# Side-chain changes in a minibinder against a 4Fe-4S domain-containing protein

Target sequence: MEKEGVEIVAKLMAVAGRTAPKAHGKDFIVIKILDENEKERLVEGMRETSEKIGFKFLLRDANNVVDSDKVILVGVKGKETANLDCKACGFTCEENKNTLVEGYGFKGPLCAIRLVDLGITIGSMVKVANDLCVDNRVMFSIGVGAINAGLIDTEIAFGIPLSAKGKNIYFDRKHHK

Starting binder: HHLFEDLYGRASLRRVVRHFEAFIRALENVEADDGGPLRPYVRQIVRLNQRAVREIKRFLRNH

The site on the target, a 4Fe-4S domain-containing protein, centred on a helical stretch from Ala112 to Lys127. The 63-residue binder laid its second helix along this surface and set its first against the target loop from Pro21 to His24. Its third helix and the preceding loop faced an aromatic patch that included target Phe57, Phe106 and Phe140.

All structures and binding outcomes described here were predicted computationally, not measured. Each mutant was built on and compared with the baseline, the best design up to that point.

## A22H

A22H outperformed the starting design in silico and became the baseline. Alanine, in helix 2, had touched only target Gly123, whereas histidine also reached Lys127. This wider coverage may have outweighed the loss of a hydrogen bond between binder His19 and target Ser124.

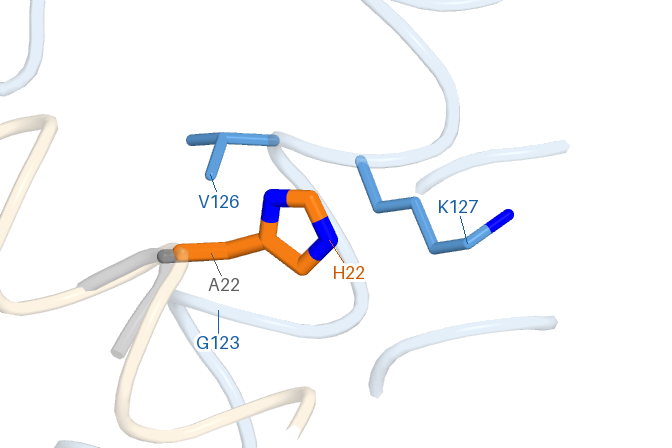
A22H, with the old side chain in gray, the new one in orange, and target Gly123, Val126 and Lys127 in blue. Each close-up shows one of several predicted models, with close polar atoms joined by dashes; the description keeps to bonds found in a majority of the models.

## D6S, L7E and L48Q

Computed binding fell sharply with D6S, L7E and L48Q, and the mutant could not be placed reliably on the target. In the baseline, binder Asp6 had hydrogen-bonded to target His24, while the two leucines covered nonpolar target residues including Ile113 and Leu115. Polar replacements probably suited those surfaces poorly, although no change was isolated.

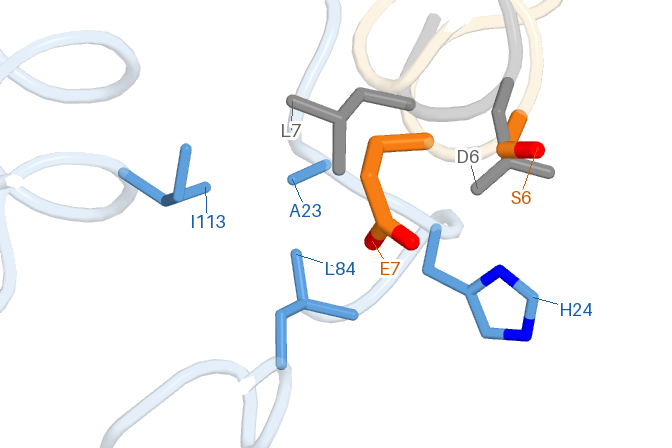
L7E and D6S with target Ala23, His24, Leu84 and Ile113.

## R18K, F23Y and L27K

The mutant carrying R18K, F23Y and L27K was a poorer predicted binder. Position 18 made no lasting contact either way, and tyrosine kept the phenylalanine's contacts with target Gly119 and Ile122. Lysine took the leucine's place against target Val138 and Phe158, so the cost may have come from bringing a hydroxyl and a charge onto nonpolar surfaces.

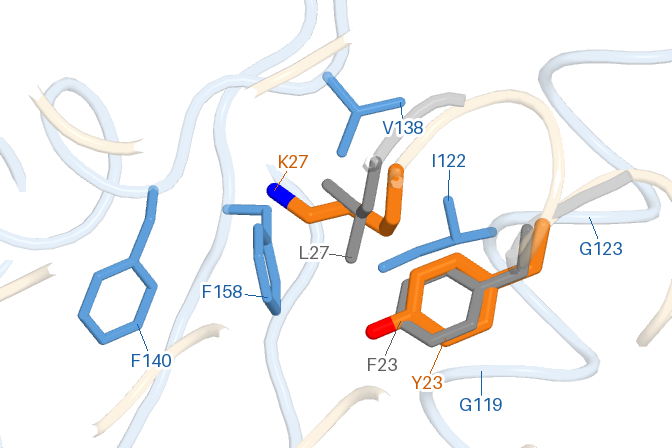
F23Y and L27K with target Gly119, Ile122, Val138 and Phe158.

## Y41L

Y41L came out behind in the prediction. Both side chains reached from helix 3 to target Phe106, but the smaller leucine may have covered its ring less well. Binder Leu48 also lost contact with target Val116.

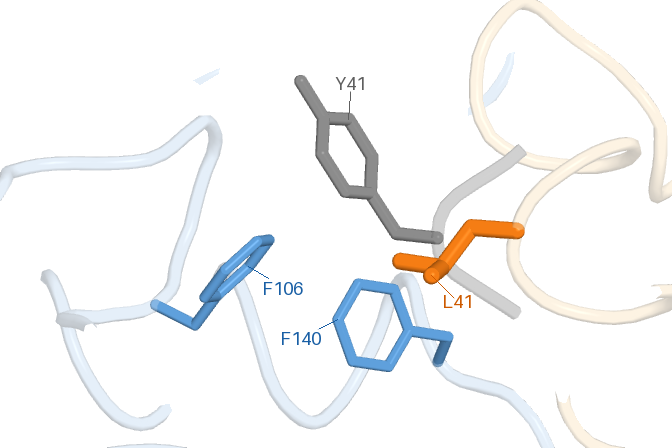
Y41L beside target Phe106 and Phe140.

## D34N, Y41I and Q44R

Together, D34N, Y41I and Q44R raised computed binding greatly, and all three were carried forward. Where tyrosine had met only target Phe106, isoleucine nestled among Phe106, Phe140 and Ile156. Binder Asp34 had merely grazed the target, but asparagine rested on target Phe57. Position 44 had no consistent partner before or after. Fuller packing against the aromatic patch was a plausible cause, though the comparison could not divide the credit.

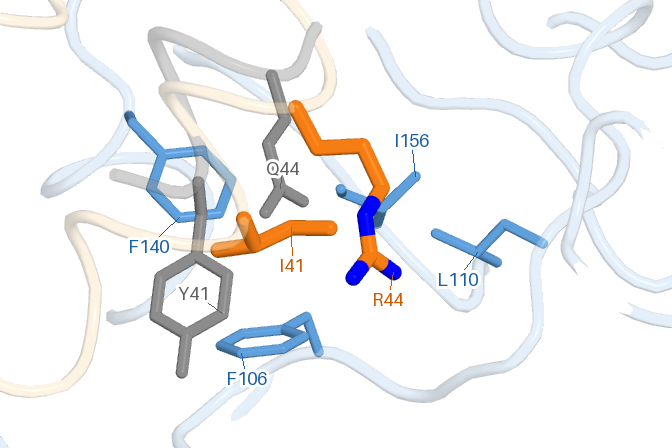
Y41I and Q44R with target Phe106, Leu110, Phe140 and Ile156.

## I41L

I41L underperformed the new baseline by a wide margin in silico. Leucine retained target Phe106 and Phe140 but missed Ile156, and binder Ile45 parted from target Phe158. Because leucine and isoleucine are isomers of similar hydrophobicity, the result suggested that this pocket was sensitive to where the side chain branched.

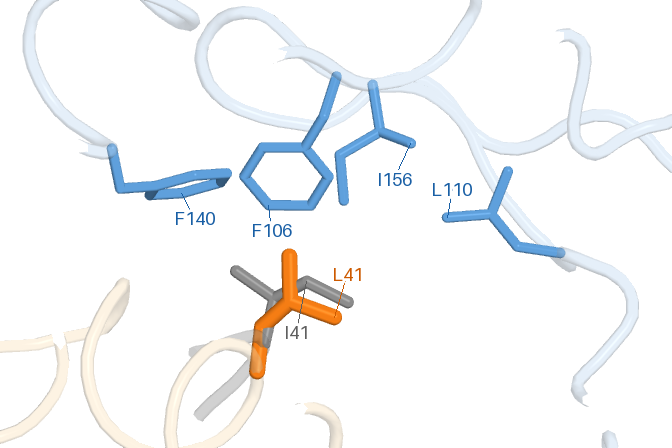
I41L among target Phe106, Leu110, Phe140 and Ile156.

## V16I, L38F and V42W

The combination of V16I, L38F and V42W was expected to reduce affinity. Position 16 kept its partners, and the new phenylalanine in the binder's loop added target Ile53 and Tyr104. Tryptophan, however, lost the valine's contact with target Phe140, and a salt bridge between binder Asp33 and target Arg173 disappeared. The added bulk may have shifted this end of the binder.

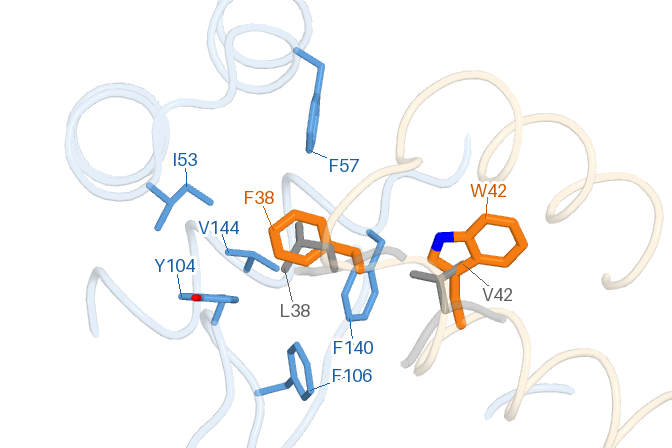
L38F and V42W with target Ile53, Phe57, Tyr104 and Phe140.

## V30T

Computed binding went down with V30T. Valine, in helix 2, had lain against target Val138 and Phe158; the similarly shaped threonine instead hydrogen-bonded to the Val138 backbone. The new bond apparently did not repay the lost packing and the cost of stripping water from a hydroxyl.

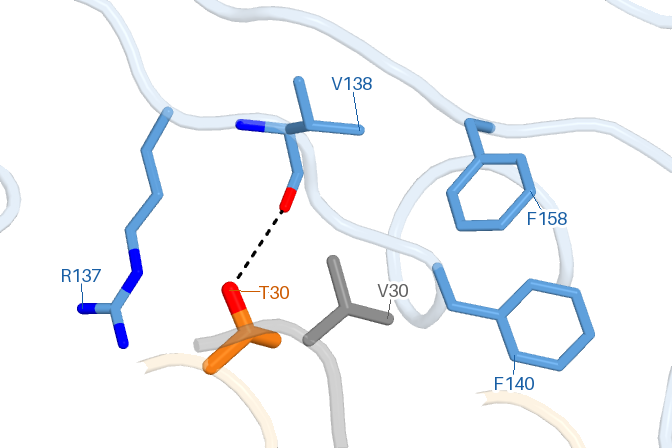
V30T near target Arg137, Val138, Phe140 and Phe158.

## F20Y, G35N and L48F

F20Y, G35N and L48F gave a much poorer predicted binder. Tyrosine stayed on target Val116, Gly119 and Ile120 with no hydrogen bond to them, and the loop asparagine found no stable partner. Binder Phe48 lacked the leucine's contact with target Leu115, while binder Ile41 lost target Ile156. A buried hydroxyl, a less flexible loop or an ill-fitting ring could each have contributed.

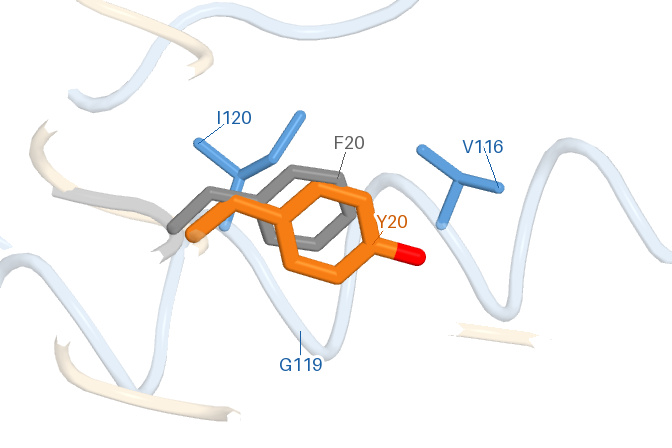
F20Y against target Val116, Gly119 and Ile120.

## D6S, L7Q and I41M

The mutant with D6S, L7Q and I41M fell far behind in the prediction. Serine gave up the aspartate's hydrogen bond to target His24. Glutamine preserved the backbone bond to that histidine but lost target Ile113, and methionine lost target Phe140. Two separate parts of the interface therefore seemed to have weakened at once.

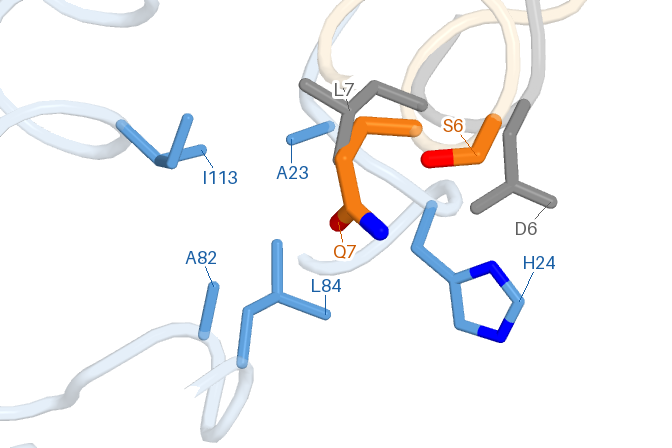
L7Q and D6S with target Ala23, His24, Leu84 and Ile113.

## D33W

D33W was expected to reduce affinity substantially. The aspartate, near the end of helix 2, had formed salt bridges with target Arg60, Arg137 and Arg173. Tryptophan lay against target Arg137, Phe171, Arg173 and His176, but a neutral ring probably could not replace charge pairing in so basic a cluster.

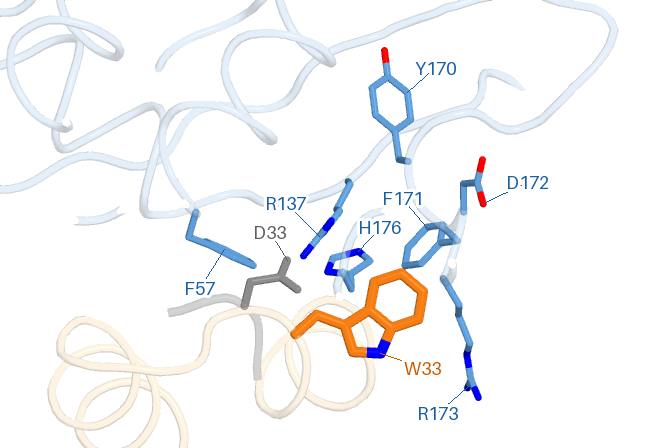
D33W among target Arg137, Phe171, Arg173 and His176.

## H22E

H22E underperformed in silico. Glutamate kept the histidine's contact with target Lys127, but left Gly123 and came close to the target's Asp131. Repulsion between the carboxylates may have offset any attraction to the lysine. Binder His19 also lost its hold on target Ser124.

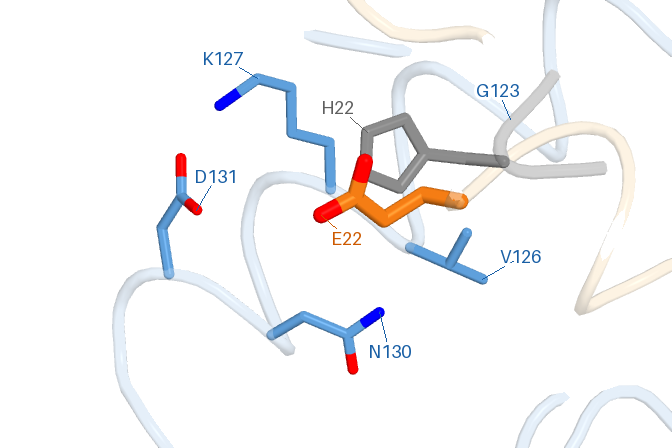
H22E near target Gly123, Lys127 and Asp131.

## L7H

With L7H, computed binding dropped steeply. Histidine retained the backbone hydrogen bond to target His24 and even added another bond to it, but exchanged target Ile113 for Leu84. Glutamine had made the same exchange, which suggested that nonpolar packing on Ile113 mattered more than extra polar contact.

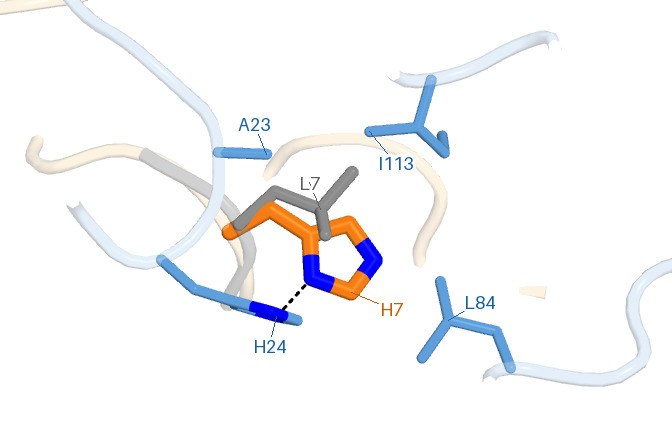
L7H beside target Ala23, His24, Leu84 and Ile113.

## F23S

F23S came out ahead in the prediction and became the baseline. Despite its small size, serine still touched target Gly119 and Ile122, and it added a hydrogen bond to the Gly119 backbone. Glycine leaves a helix backbone accessible, which may have favored a short hydroxyl side chain. Nearby, binder Leu27 gained target Phe158 and binder Val30 gained target Phe140.

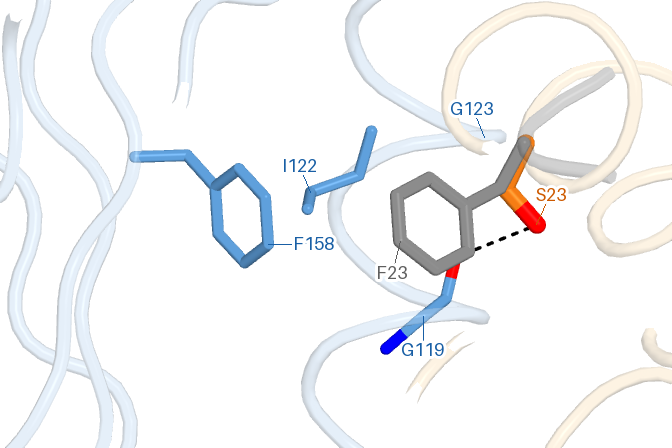
F23S with target Gly119, Ile122, Gly123 and Phe158.

## N34D

N34D, which restored the starting residue, produced a poorer predicted binder. Asparagine had rested on target Phe57, whereas aspartate only brushed it, perhaps because a carboxylate is harder to desolvate beside a ring. This reversal suggested that D34N had contributed to the earlier three-change gain.

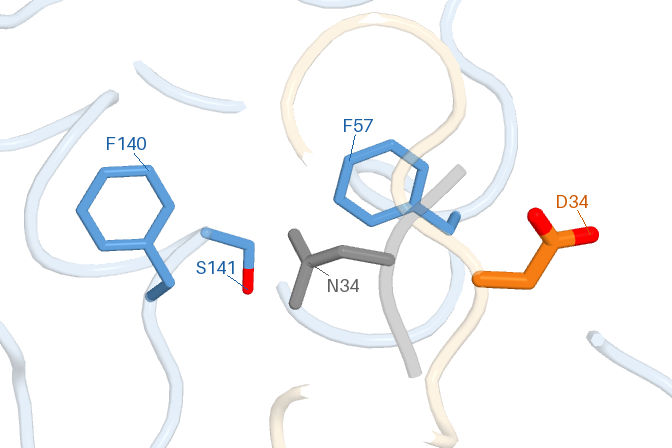
N34D near target Phe57, Phe140 and Ser141.

## P37F

P37F lowered computed binding. Phenylalanine met the same target residues as proline, Ile53, Phe55 and Tyr104, but neighbouring binder Leu38 lost target Phe140 and Val144. The rigid proline may have held the loop in a shape that positioned the leucine.

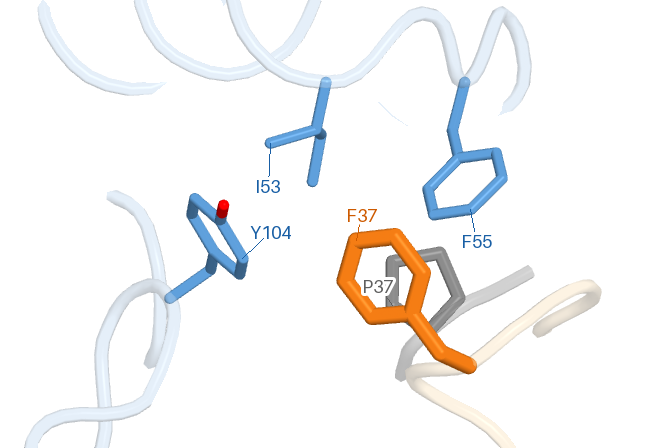
P37F against target Ile53, Phe55 and Tyr104.

## S23F, N29R and R39P

The mutant combining S23F, N29R and R39P outperformed the baseline in silico and replaced it. Binder Arg39 had lacked a regular partner, whereas proline settled against target Phe55 and Phe140. Arginine at position 29 turned a glancing contact with target Phe171 into packing. Phenylalanine at 23 forfeited the hydrogen bond to target Gly119. Since serine had been preferred when tested alone, the other two changes may have carried the gain, but neither was isolated.

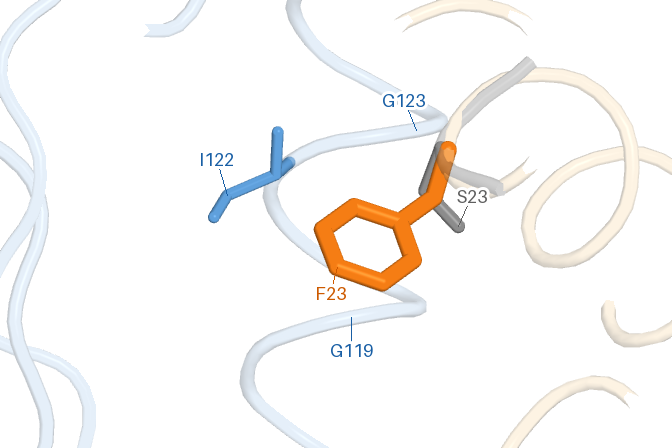
S23F beside target Gly119, Ile122 and Gly123.

## L7P, V30L and I41K

L7P, V30L and I41K came out far behind in the prediction, with no dependable bound structure from which to read new contacts. Proline could have distorted helix 1 where leucine had bonded to the backbone of target His24. Lysine would have brought a charge into the isoleucine's nonpolar pocket. The effect of enlarging binder Val30, which had touched target Arg137, remained unclear.

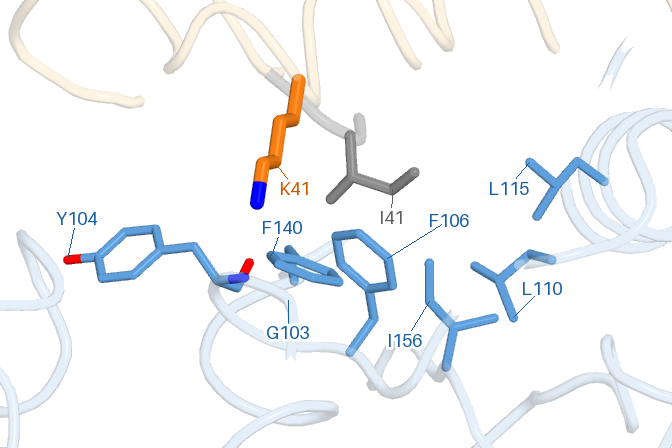
I41K, laid onto the baseline's pose, with target Phe106, Leu110, Phe140 and Ile156.

## H22R, V30D and I41F

H22R, V30D and I41F were together expected to reduce affinity and were not kept. Arginine preserved the histidine's contacts but put a positive charge beside target Lys127. Phenylalanine lost the isoleucine's contact with target Phe140, and binder Pro39 lost that partner too. These costs may have outweighed the aspartate's new salt bridge and backbone hydrogen bond with target Arg137.

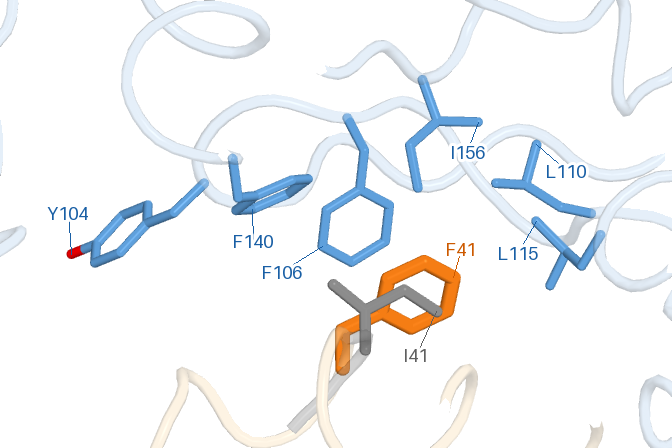
I41F among target Phe106, Leu110, Phe140 and Ile156.

## The resulting design

The best design overall was the mutant made with S23F, N29R and R39P. It was a far better predicted binder than the start, from which it differed by A22H, N29R, D34N, R39P, Y41I and Q44R, and its interface was modelled with confidence.

Final binder: HHLFEDLYGRASLRRVVRHFEHFIRALERVEADNGGPLPPIVRRIVRLNQRAVREIKRFLRNH

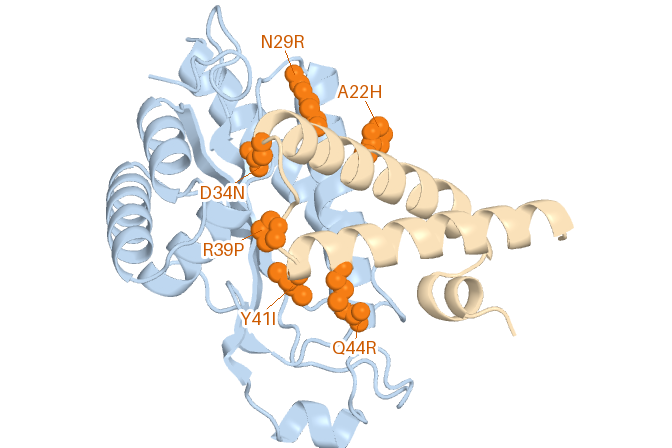
The whole final complex, with the target in pale blue, the binder in pale orange and side chains that differ from the start as orange spheres.

## What the target wanted from a binder

The predictions favored two well-fitted aliphatic anchors: binder Leu7 against target Ala23, His24 and Ile113, and binder Ile41 in the pocket of target Phe106, Leu110, Phe140 and Ile156. Binder Tyr8, Val16, Phe20 and Leu48 covered the central target helix, although none was tested alone.

Along helix 2, the predictions preferred histidine at 22, nonpolar valine at 30, aspartate at 33 facing the target's arginines, and neutral asparagine at 34. Position 23 accepted phenylalanine, but serine did better in the only direct comparison. In the loop, proline was favored at 37 and was part of a favorable combination at 39.

The predictions argued against polar residues at 7 or 30, negative charge at 22 or 34, a bulky neutral residue at 33, and even a shift in branching at 41. An added hydrogen bond or a larger ring generally did not help when it displaced existing packing or charge pairing.